# Mutational analysis of a minibinder against a TonB C-terminal domain-containing protein

The target is a TonB C-terminal domain-containing protein from Gammaproteobacteria.

Target sequence: MLERTQRPRRKFISASTKEYKYASYMDAWRRKVERVGNLNYPKEAKRLNLSGSLRLDVALNKDGTINEITLRKSSGEKLLDDAAIKIVELAAPFSPFPENIENQVDVLHILRTWQFINNRSFR

Starting minibinder sequence: MSEKLKKYLEVLKTFSKEDLESLLEAIRKYLKSSGFYVYFVSIPEEAIDILDFFRKSGEEDKKAIIEELEKLIKEK

The two are predicted to dock like this:
Amino acid sequence: MLERTQRPRRKFISASTKEYKYASYMDAWRRKVERVGNLNYPKEAKRLNLSGSLRLDVALNKDGTINEITLRKSSGEKLLDDAAIKIVELAAPFSPFPENIENQVDVLHILRTWQFINNRSFR
Amino acid sequence: MSEKLKKYLEVLKTFSKEDLESLLEAIRKYLKSSGFYVYFVSIPEEAIDILDFFRKSGEEDKKAIIEELEKLIKEK
């Protein structure tokens, strides 16, 4: 049986979020995702010299596992959009929520803008 | 000046000082970078198309965007 009737407490945070507990958690999340993405920069994007910006909504469960990933604004390049999603999946799981977030939030949505850069060196 | 550039320069006038500073920071990081990188920027969603336009535009349009950003930041 067993229909669920619970509605999770969702919190949305972004680069403009100033409250320390959320900003601190998001900064750690950002550093991990940037590290993983740069170690695993998409080969085909590199080959095709693609660059672009996109906005991704990454929703996390209390235990740091991915709840949902939503593409809010496409870069215009499916390859880059897919790469951002893959990078998040590769970086998961993230840290569990600290107590002061865990007590208030069931699902944390981290909305951030990604920039994929392609800048060639000079001759 | 192209119509698209003119449109984006007008859109910039609607941004807060913080958002203008974030967009300029993203632009400067793009211009200083070498190689292939992915990183996060603190720009509003409305600025994404402007950043994309900037990357694809010629030097004259790039200069115009930077100058307008710097002007607006000083005014606010």

Every structure and outcome described here is a computed prediction, and none rests on a binding measurement.

## Trial 1: Y30E, Y37R and E45K

The binder mutations Y30E, Y37R and E45K together leave predicted binding essentially unchanged from the template, the best design so far, which here is the starting sequence. On helix 2, E30 still lies against target I117 but trades the tyrosine's contacts with target N119 for a hydrogen bond to Q115. R37, on the binder's strand, adds a hydrogen bond to target N38, while K45, on helix 3, stays against target R55. Binder Y39 loses its side-chain contacts with Q115. Gains and losses may cancel, and the template is retained.

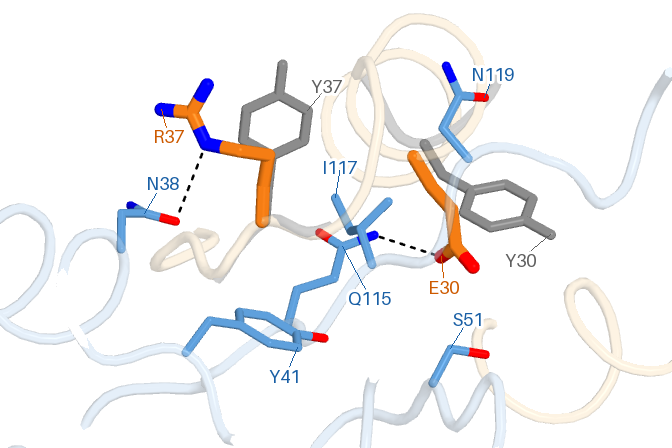
Y37R and Y30E with target N38, Q115, I117 and N119, showing old side chains in gray, new ones in orange and target residues in blue. In every panel, a dashed line is a polar contact in that particular model; the description keeps to bonds found in a majority of the models.

## Trial 2: Y37G

Y37G is expected to help and enters the template. Both tyrosine and glycine pair with target I117 through a backbone hydrogen bond, so the ring appears dispensable. No contact is gained, and binder Y39 again loses its side-chain contacts with target Q115. The contacts do not explain the gain, although glycine might let the start of the strand settle more easily.

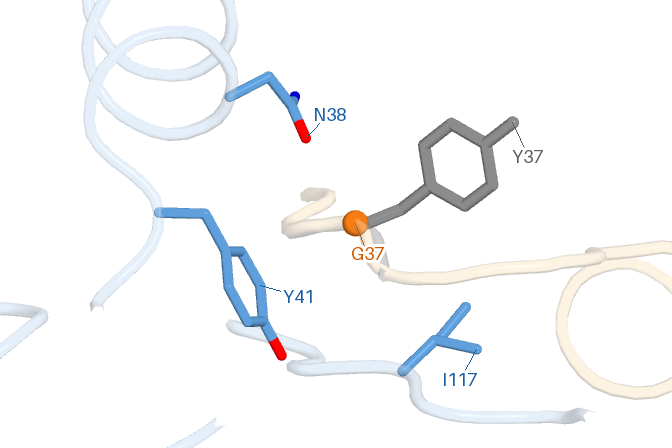
Y37G with target N38, Y41 and I117.

## Trial 3: F36I

With F36I, the design ranks about level with the template and is not carried forward. In the loop preceding the binder's strand, isoleucine touches the same target residues as phenylalanine: Y41, K46 and N118. This patch does not seem to require an aromatic partner.

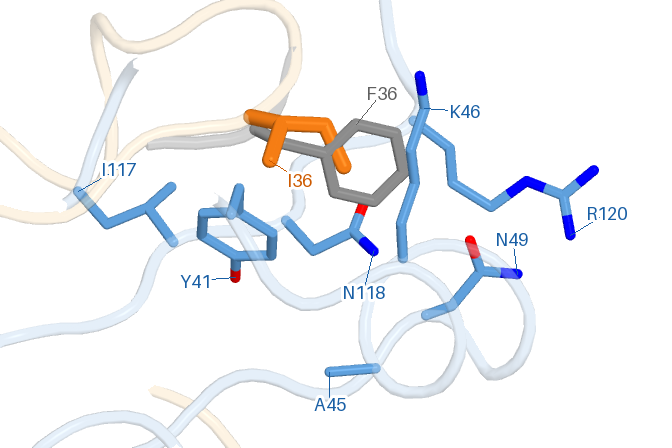
F36I with target Y41, K46 and N118.

## Trial 4: S34Y

S34Y makes little predicted difference, so serine stays. This binder loop residue only grazes target N119, and tyrosine extends that marginal contact to R120 and F122. Binder V38 meanwhile loses its packing against target N38. A large ring probably offers little where it cannot be buried.

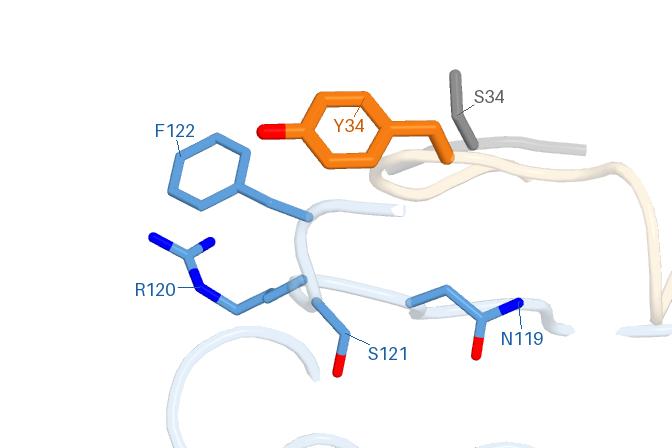
S34Y with target N119, R120 and F122.

## Trial 5: Y39N, V41A and L51H

Combining Y39N, V41A and L51H gives a predicted loss, and all are discarded. Binder N39 preserves the strand's backbone bond to target Q115 but no longer covers I117. A41 keeps the valine's contacts with target T113 and Q115 and adds a backbone hydrogen bond to R112, while position 51 on helix 3 remains peripheral.

Other contacts also disappear, including the salt bridge from binder E18 to target K18 and the packing of binder I43 against target T113. Removing the tyrosine from hydrophobic I117 is a plausible cause, but the mutations are not separated.

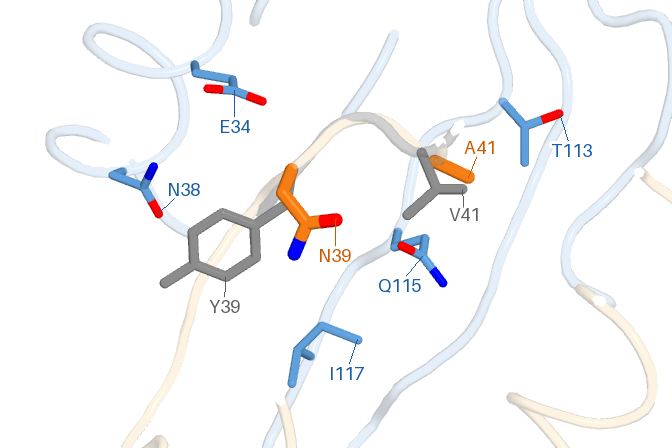
Y39N and V41A with target T113, Q115 and I117.

## Trial 6: F40N, L51I and R55Q

The set F40N, L51I and R55Q ranks worse, leaving the template in place. F40, on the binder's strand, sits among target W29, R30, V33, E34, R112 and W114. Asparagine forms hydrogen bonds to R112 but loses W29 and V33, suggesting that a small polar group underfills a pocket with hydrophobic walls.

On helix 3, Q55 gives up the binder arginine's packing against target G52 and its hydrogen bonds to S53 and Q115. Position 51 remains marginal. The change at 40, at 55 or at both could account for the loss.

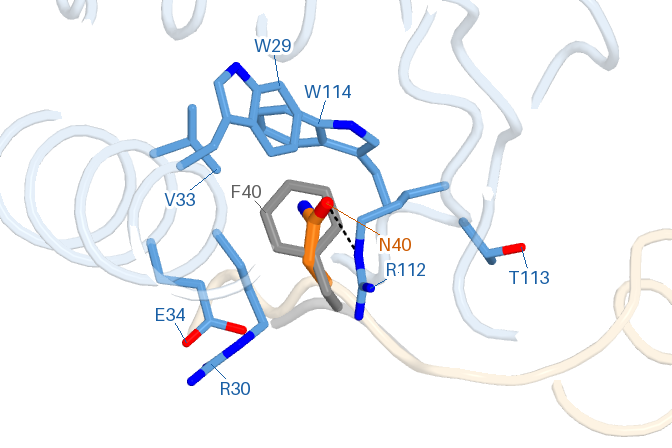
F40N with target W29, R30, V33, E34, R112 and W114.

## Trial 7: F40W, E45Q and L51V

A large predicted loss follows F40W, E45Q and L51V, and none is kept. The complex cannot be modelled reliably, so the new contacts are unknown. Tryptophan may be too bulky for the pocket that holds binder F40, and glutamine lacks the charge with which binder E45 forms a salt bridge to target R55. L51V shortens a peripheral side chain. No single mutation can be blamed.

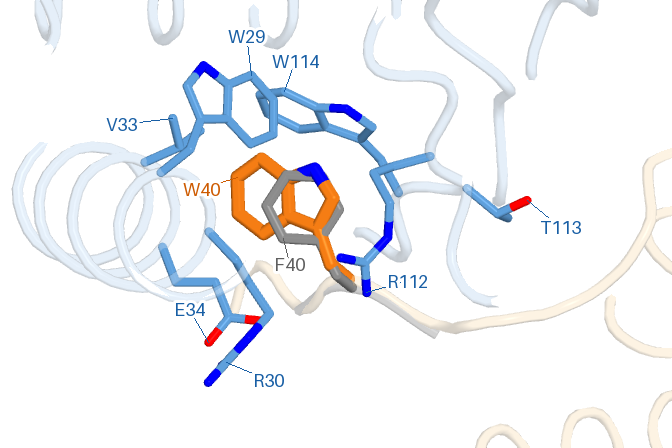
F40W with target W29, V33, R112 and W114.

## Trial 8: F40Y

F40Y alone is expected to hurt severely and is rejected. Again, no dependable binding geometry emerges. Tyrosine adds only a hydroxyl to the binder ring that lies among target W29, V33 and W114, which suggests that the pocket has little spare room or cannot satisfy a buried polar group. Phenylalanine seems to match it in both size and polarity.

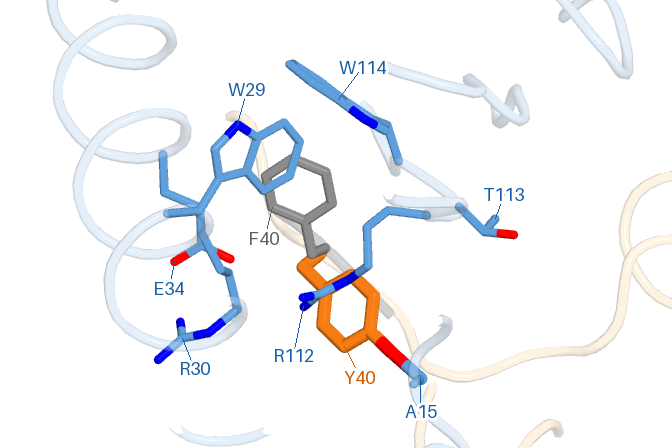
F40Y with target W29, R30, E34, R112 and W114.

## Trial 9: G35Y

Predicted binding holds steady with G35Y, which is not adopted. Glycine and tyrosine at this binder loop position both merely brush target I117 and N119. Elsewhere, binder E45 gains contact with target K73, and binder R55 gains target S51 but loses its hydrogen bond to Q115. As at position 34, the ring finds no substantial surface to cover.

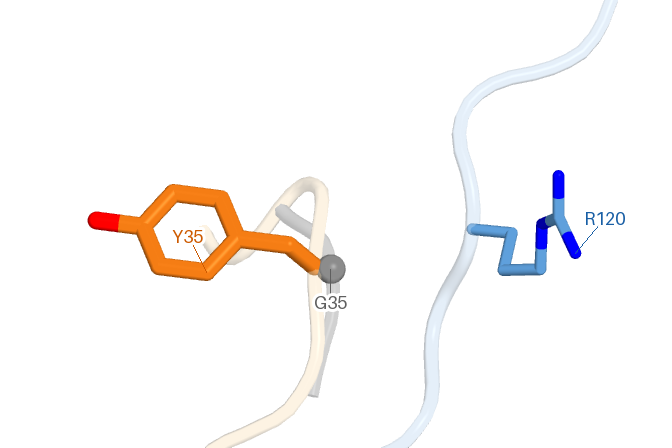
G35Y with target R120.

## Trial 10: I48V

I48V ranks far worse, and isoleucine is retained. From helix 3, binder I48 reaches target S53, K73 and T113, whereas valine, one carbon shorter, reaches only K73. Binder E18, I43 and R55 also lose contacts with target K18, T113 and Q115, respectively. The extra carbon probably helps seat the helix against the target's strands.

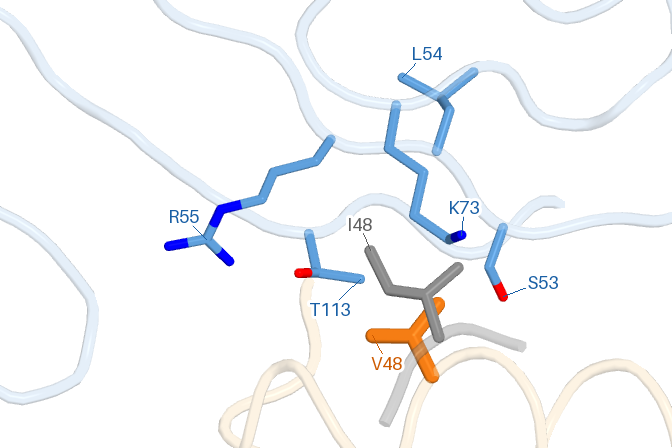
I48V with target S53, K73 and T113.

## Trial 11: F36P

F36P brings a predicted gain and is carried forward. Proline keeps the binder loop against target Y41 and K46, though contact with N118 lapses here, as do the hydrogen bonds from binder S33 to target N119 and from binder R55 to target Q115. These losses do not explain an improvement. A compact residue may simply suit the approach to the strand better than phenylalanine or isoleucine.

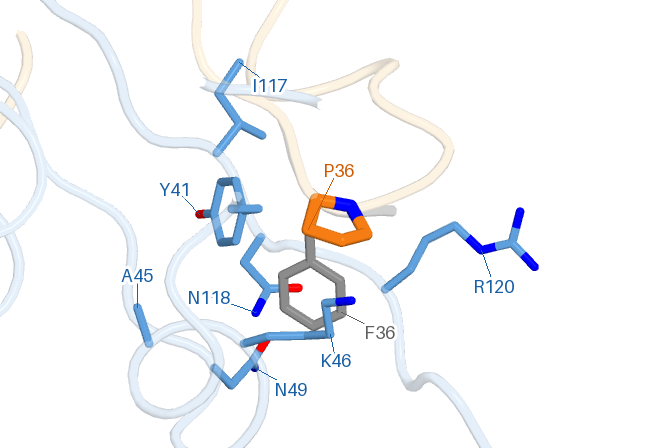
F36P with target Y41, K46 and N118.

## Trial 12: I48V

On the template containing P36, I48V reduces predicted binding and is set aside. The binder's valine again touches target K73 while falling short of S53 and T113. This time no other contacts are lost, which may be why the penalty is smaller than in trial 10.

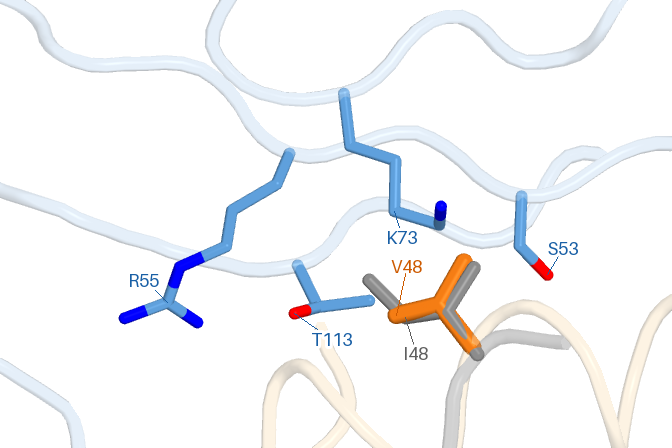
I48V with target S53, R55, K73 and T113.

## Trial 13: E45D

E45D is expected to hurt, so glutamate remains. Both acids reach from the binder's helix 3 to lie against target R55 and form a salt bridge with it, leaving the loss unexplained by contacts. Aspartate's shorter reach and lower helix propensity are possible reasons. Charge alone is unlikely to govern this position, since lysine was tolerated among the mutations of trial 1.

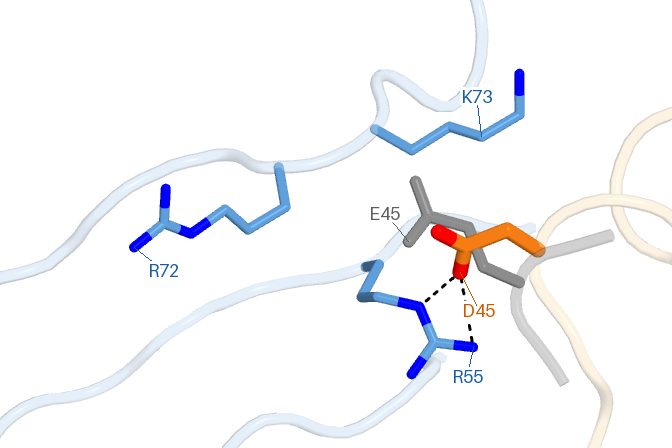
E45D with target R55, R72 and K73.

## Trial 14: V41S, I43V and D52N

Predicted binding is improved by V41S, I43V and D52N, which all join the template. In the loop after the binder's strand, S41 keeps the backbone bond to target T113 but sheds the valine's packing against T113 and Q115. V43 exchanges packing against T113 for a backbone hydrogen bond to it.

On helix 3, D52 has no persistent target contact, whereas N52 rests against target S53 and hydrogen-bonds to its backbone. Binder I48 gains target L54 and R55, and binder L51 gains S53, although binder S33 loses target I117. Smaller loop residues may let the helix sit closer, and an amide can donate a hydrogen bond where a carboxylate cannot. The credit belongs to the combination.

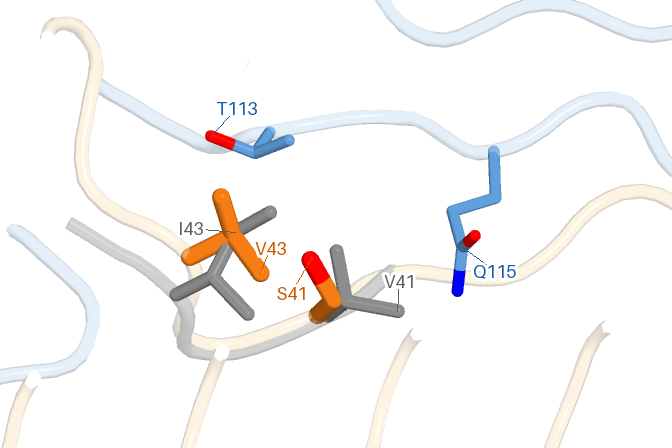
V41S and I43V with target T113 and Q115.

## Trial 15: V38I

V38I has no appreciable predicted effect, and the template keeps valine. Either side chain projects from the binder's strand toward target G37, Y41, W114 and F116, with the backbone bonded to N38. Binder E45 picks up a contact with target R72. This largely aromatic site seems to accept the extra carbon without rewarding it.

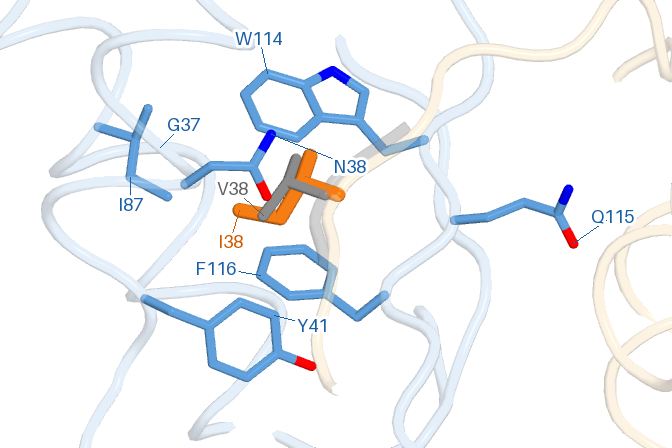
V38I with target G37, N38, Y41, W114 and F116.

## Trial 16: S42L

For S42L the predicted loss is large, and the mutation is dropped. Serine and leucine in this binder loop both make only glancing contact with target A15, and binder Y30 loses its packing against target I117. These changes hardly explain so large an effect. A bulky hydrophobic residue might disturb the loop linking the strand to helix 3.

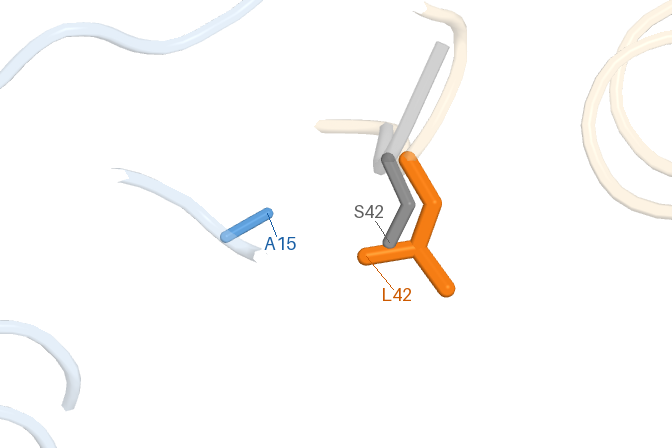
S42L with target A15.

## Trial 17: L12I, V38I and S42D

Together, L12I, V38I and S42D rank worse and are not retained. Position 12, on the binder's helix 1, has no lasting target contact in either form, and I38 reproduces the valine's contacts. D42 lies against target A15 and forms a salt bridge with R112, while binder S33 and V43 gain packing against target I117 and T113. The added contacts do not account for a loss. Since V38I alone is neutral, L12I, S42D or the combination is the likelier source.

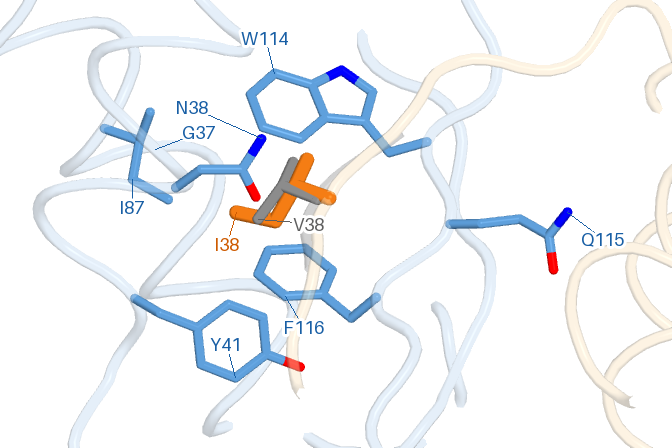
V38I with target G37, Y41, W114 and F116.

## Trial 18: P36T

P36T ranks on a par with the template, which keeps proline. In this comparison both residues touch target Y41, K46 and N118, and with threonine binder S33 regains contact with target I117. Proline's rigid ring therefore seems unnecessary, consistent with a preference for a compact residue at binder position 36.

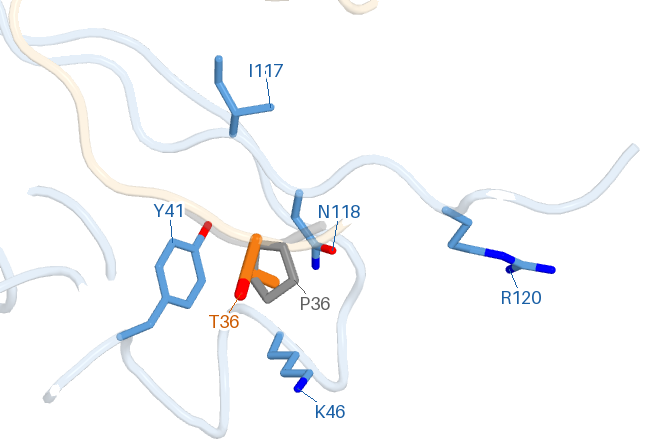
P36T with target Y41, K46 and N118.

## Trial 19: V38I, S42D and I48V

With V38I, S42D and I48V, predicted binding is about the same, and the template stands. Binder I38 keeps the valine's contacts, and D42 again meets target A15 and forms the salt bridge with R112. V48 loses target R55 and T113 but holds S53, L54 and K73. Binder S33, V43 and E45 gain contacts with target I117, T113 and R72, respectively.

These additions may offset the shorter side chain at 48, or the mutations of trial 14 may make it more tolerable. The comparison does not distinguish between the two.

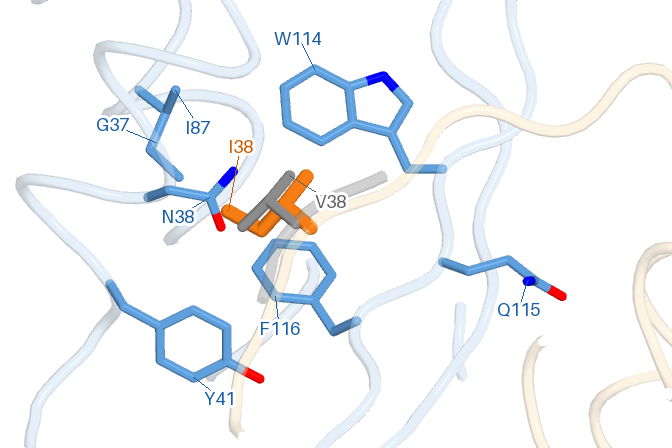
V38I with target N38, Y41, W114 and F116.

## Final design

The best design overall is the template from trial 14, carrying F36P, Y37G, V41S, I43V and D52N. It ranks far better than the starting design, and its interface is predicted with confidence.

Final sequence: MSEKLKKYLEVLKTFSKEDLESLLEAIRKYLKSSGPGVYFSSVPEEAIDILNFFRKSGEEDKKAIIEELEKLIKEK

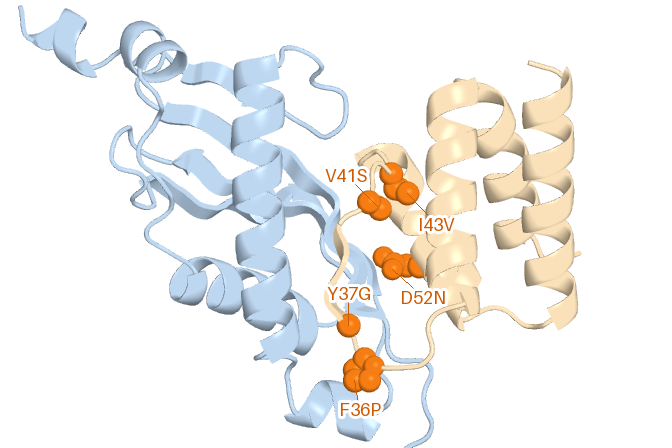
The final complex, with the target in pale blue, the binder in pale orange and side chains that differ from the start as orange spheres.

## What the predictions favor

The predictions favor a binder whose backbone, at positions 37, 39 and 41, pairs with target I117, Q115 and T113 along a strand. Binder position 40 calls for phenylalanine in the pocket around target W29, V33 and W114. Position 38 takes valine or isoleucine against target Y41, W114 and F116. Binder Y30 and Y39 cover target I117, though neither is tested alone.

Small residues are favored around the strand: proline or threonine at 36, glycine at 37, and serine at 41 with valine at 43, the last pair supported only together with N52.

On helix 3, isoleucine is the safest choice at 48, facing target S53, L54, R55, K73 and T113. Glutamate is preferred to aspartate at 45, opposite target R55. Binder N52 and R55 supply hydrogen bonds to target S53, while binder D49 and K56 form salt bridges with target K73 and E77, although their individual contributions are not isolated.

The clearest things to avoid are tyrosine at 40, leucine at 42 and shortening 45 or 48 on its own. Every other replacement tried at 40 also belongs to a lower-ranked design, and added aromatic bulk at 34 or 35 brings no predicted benefit.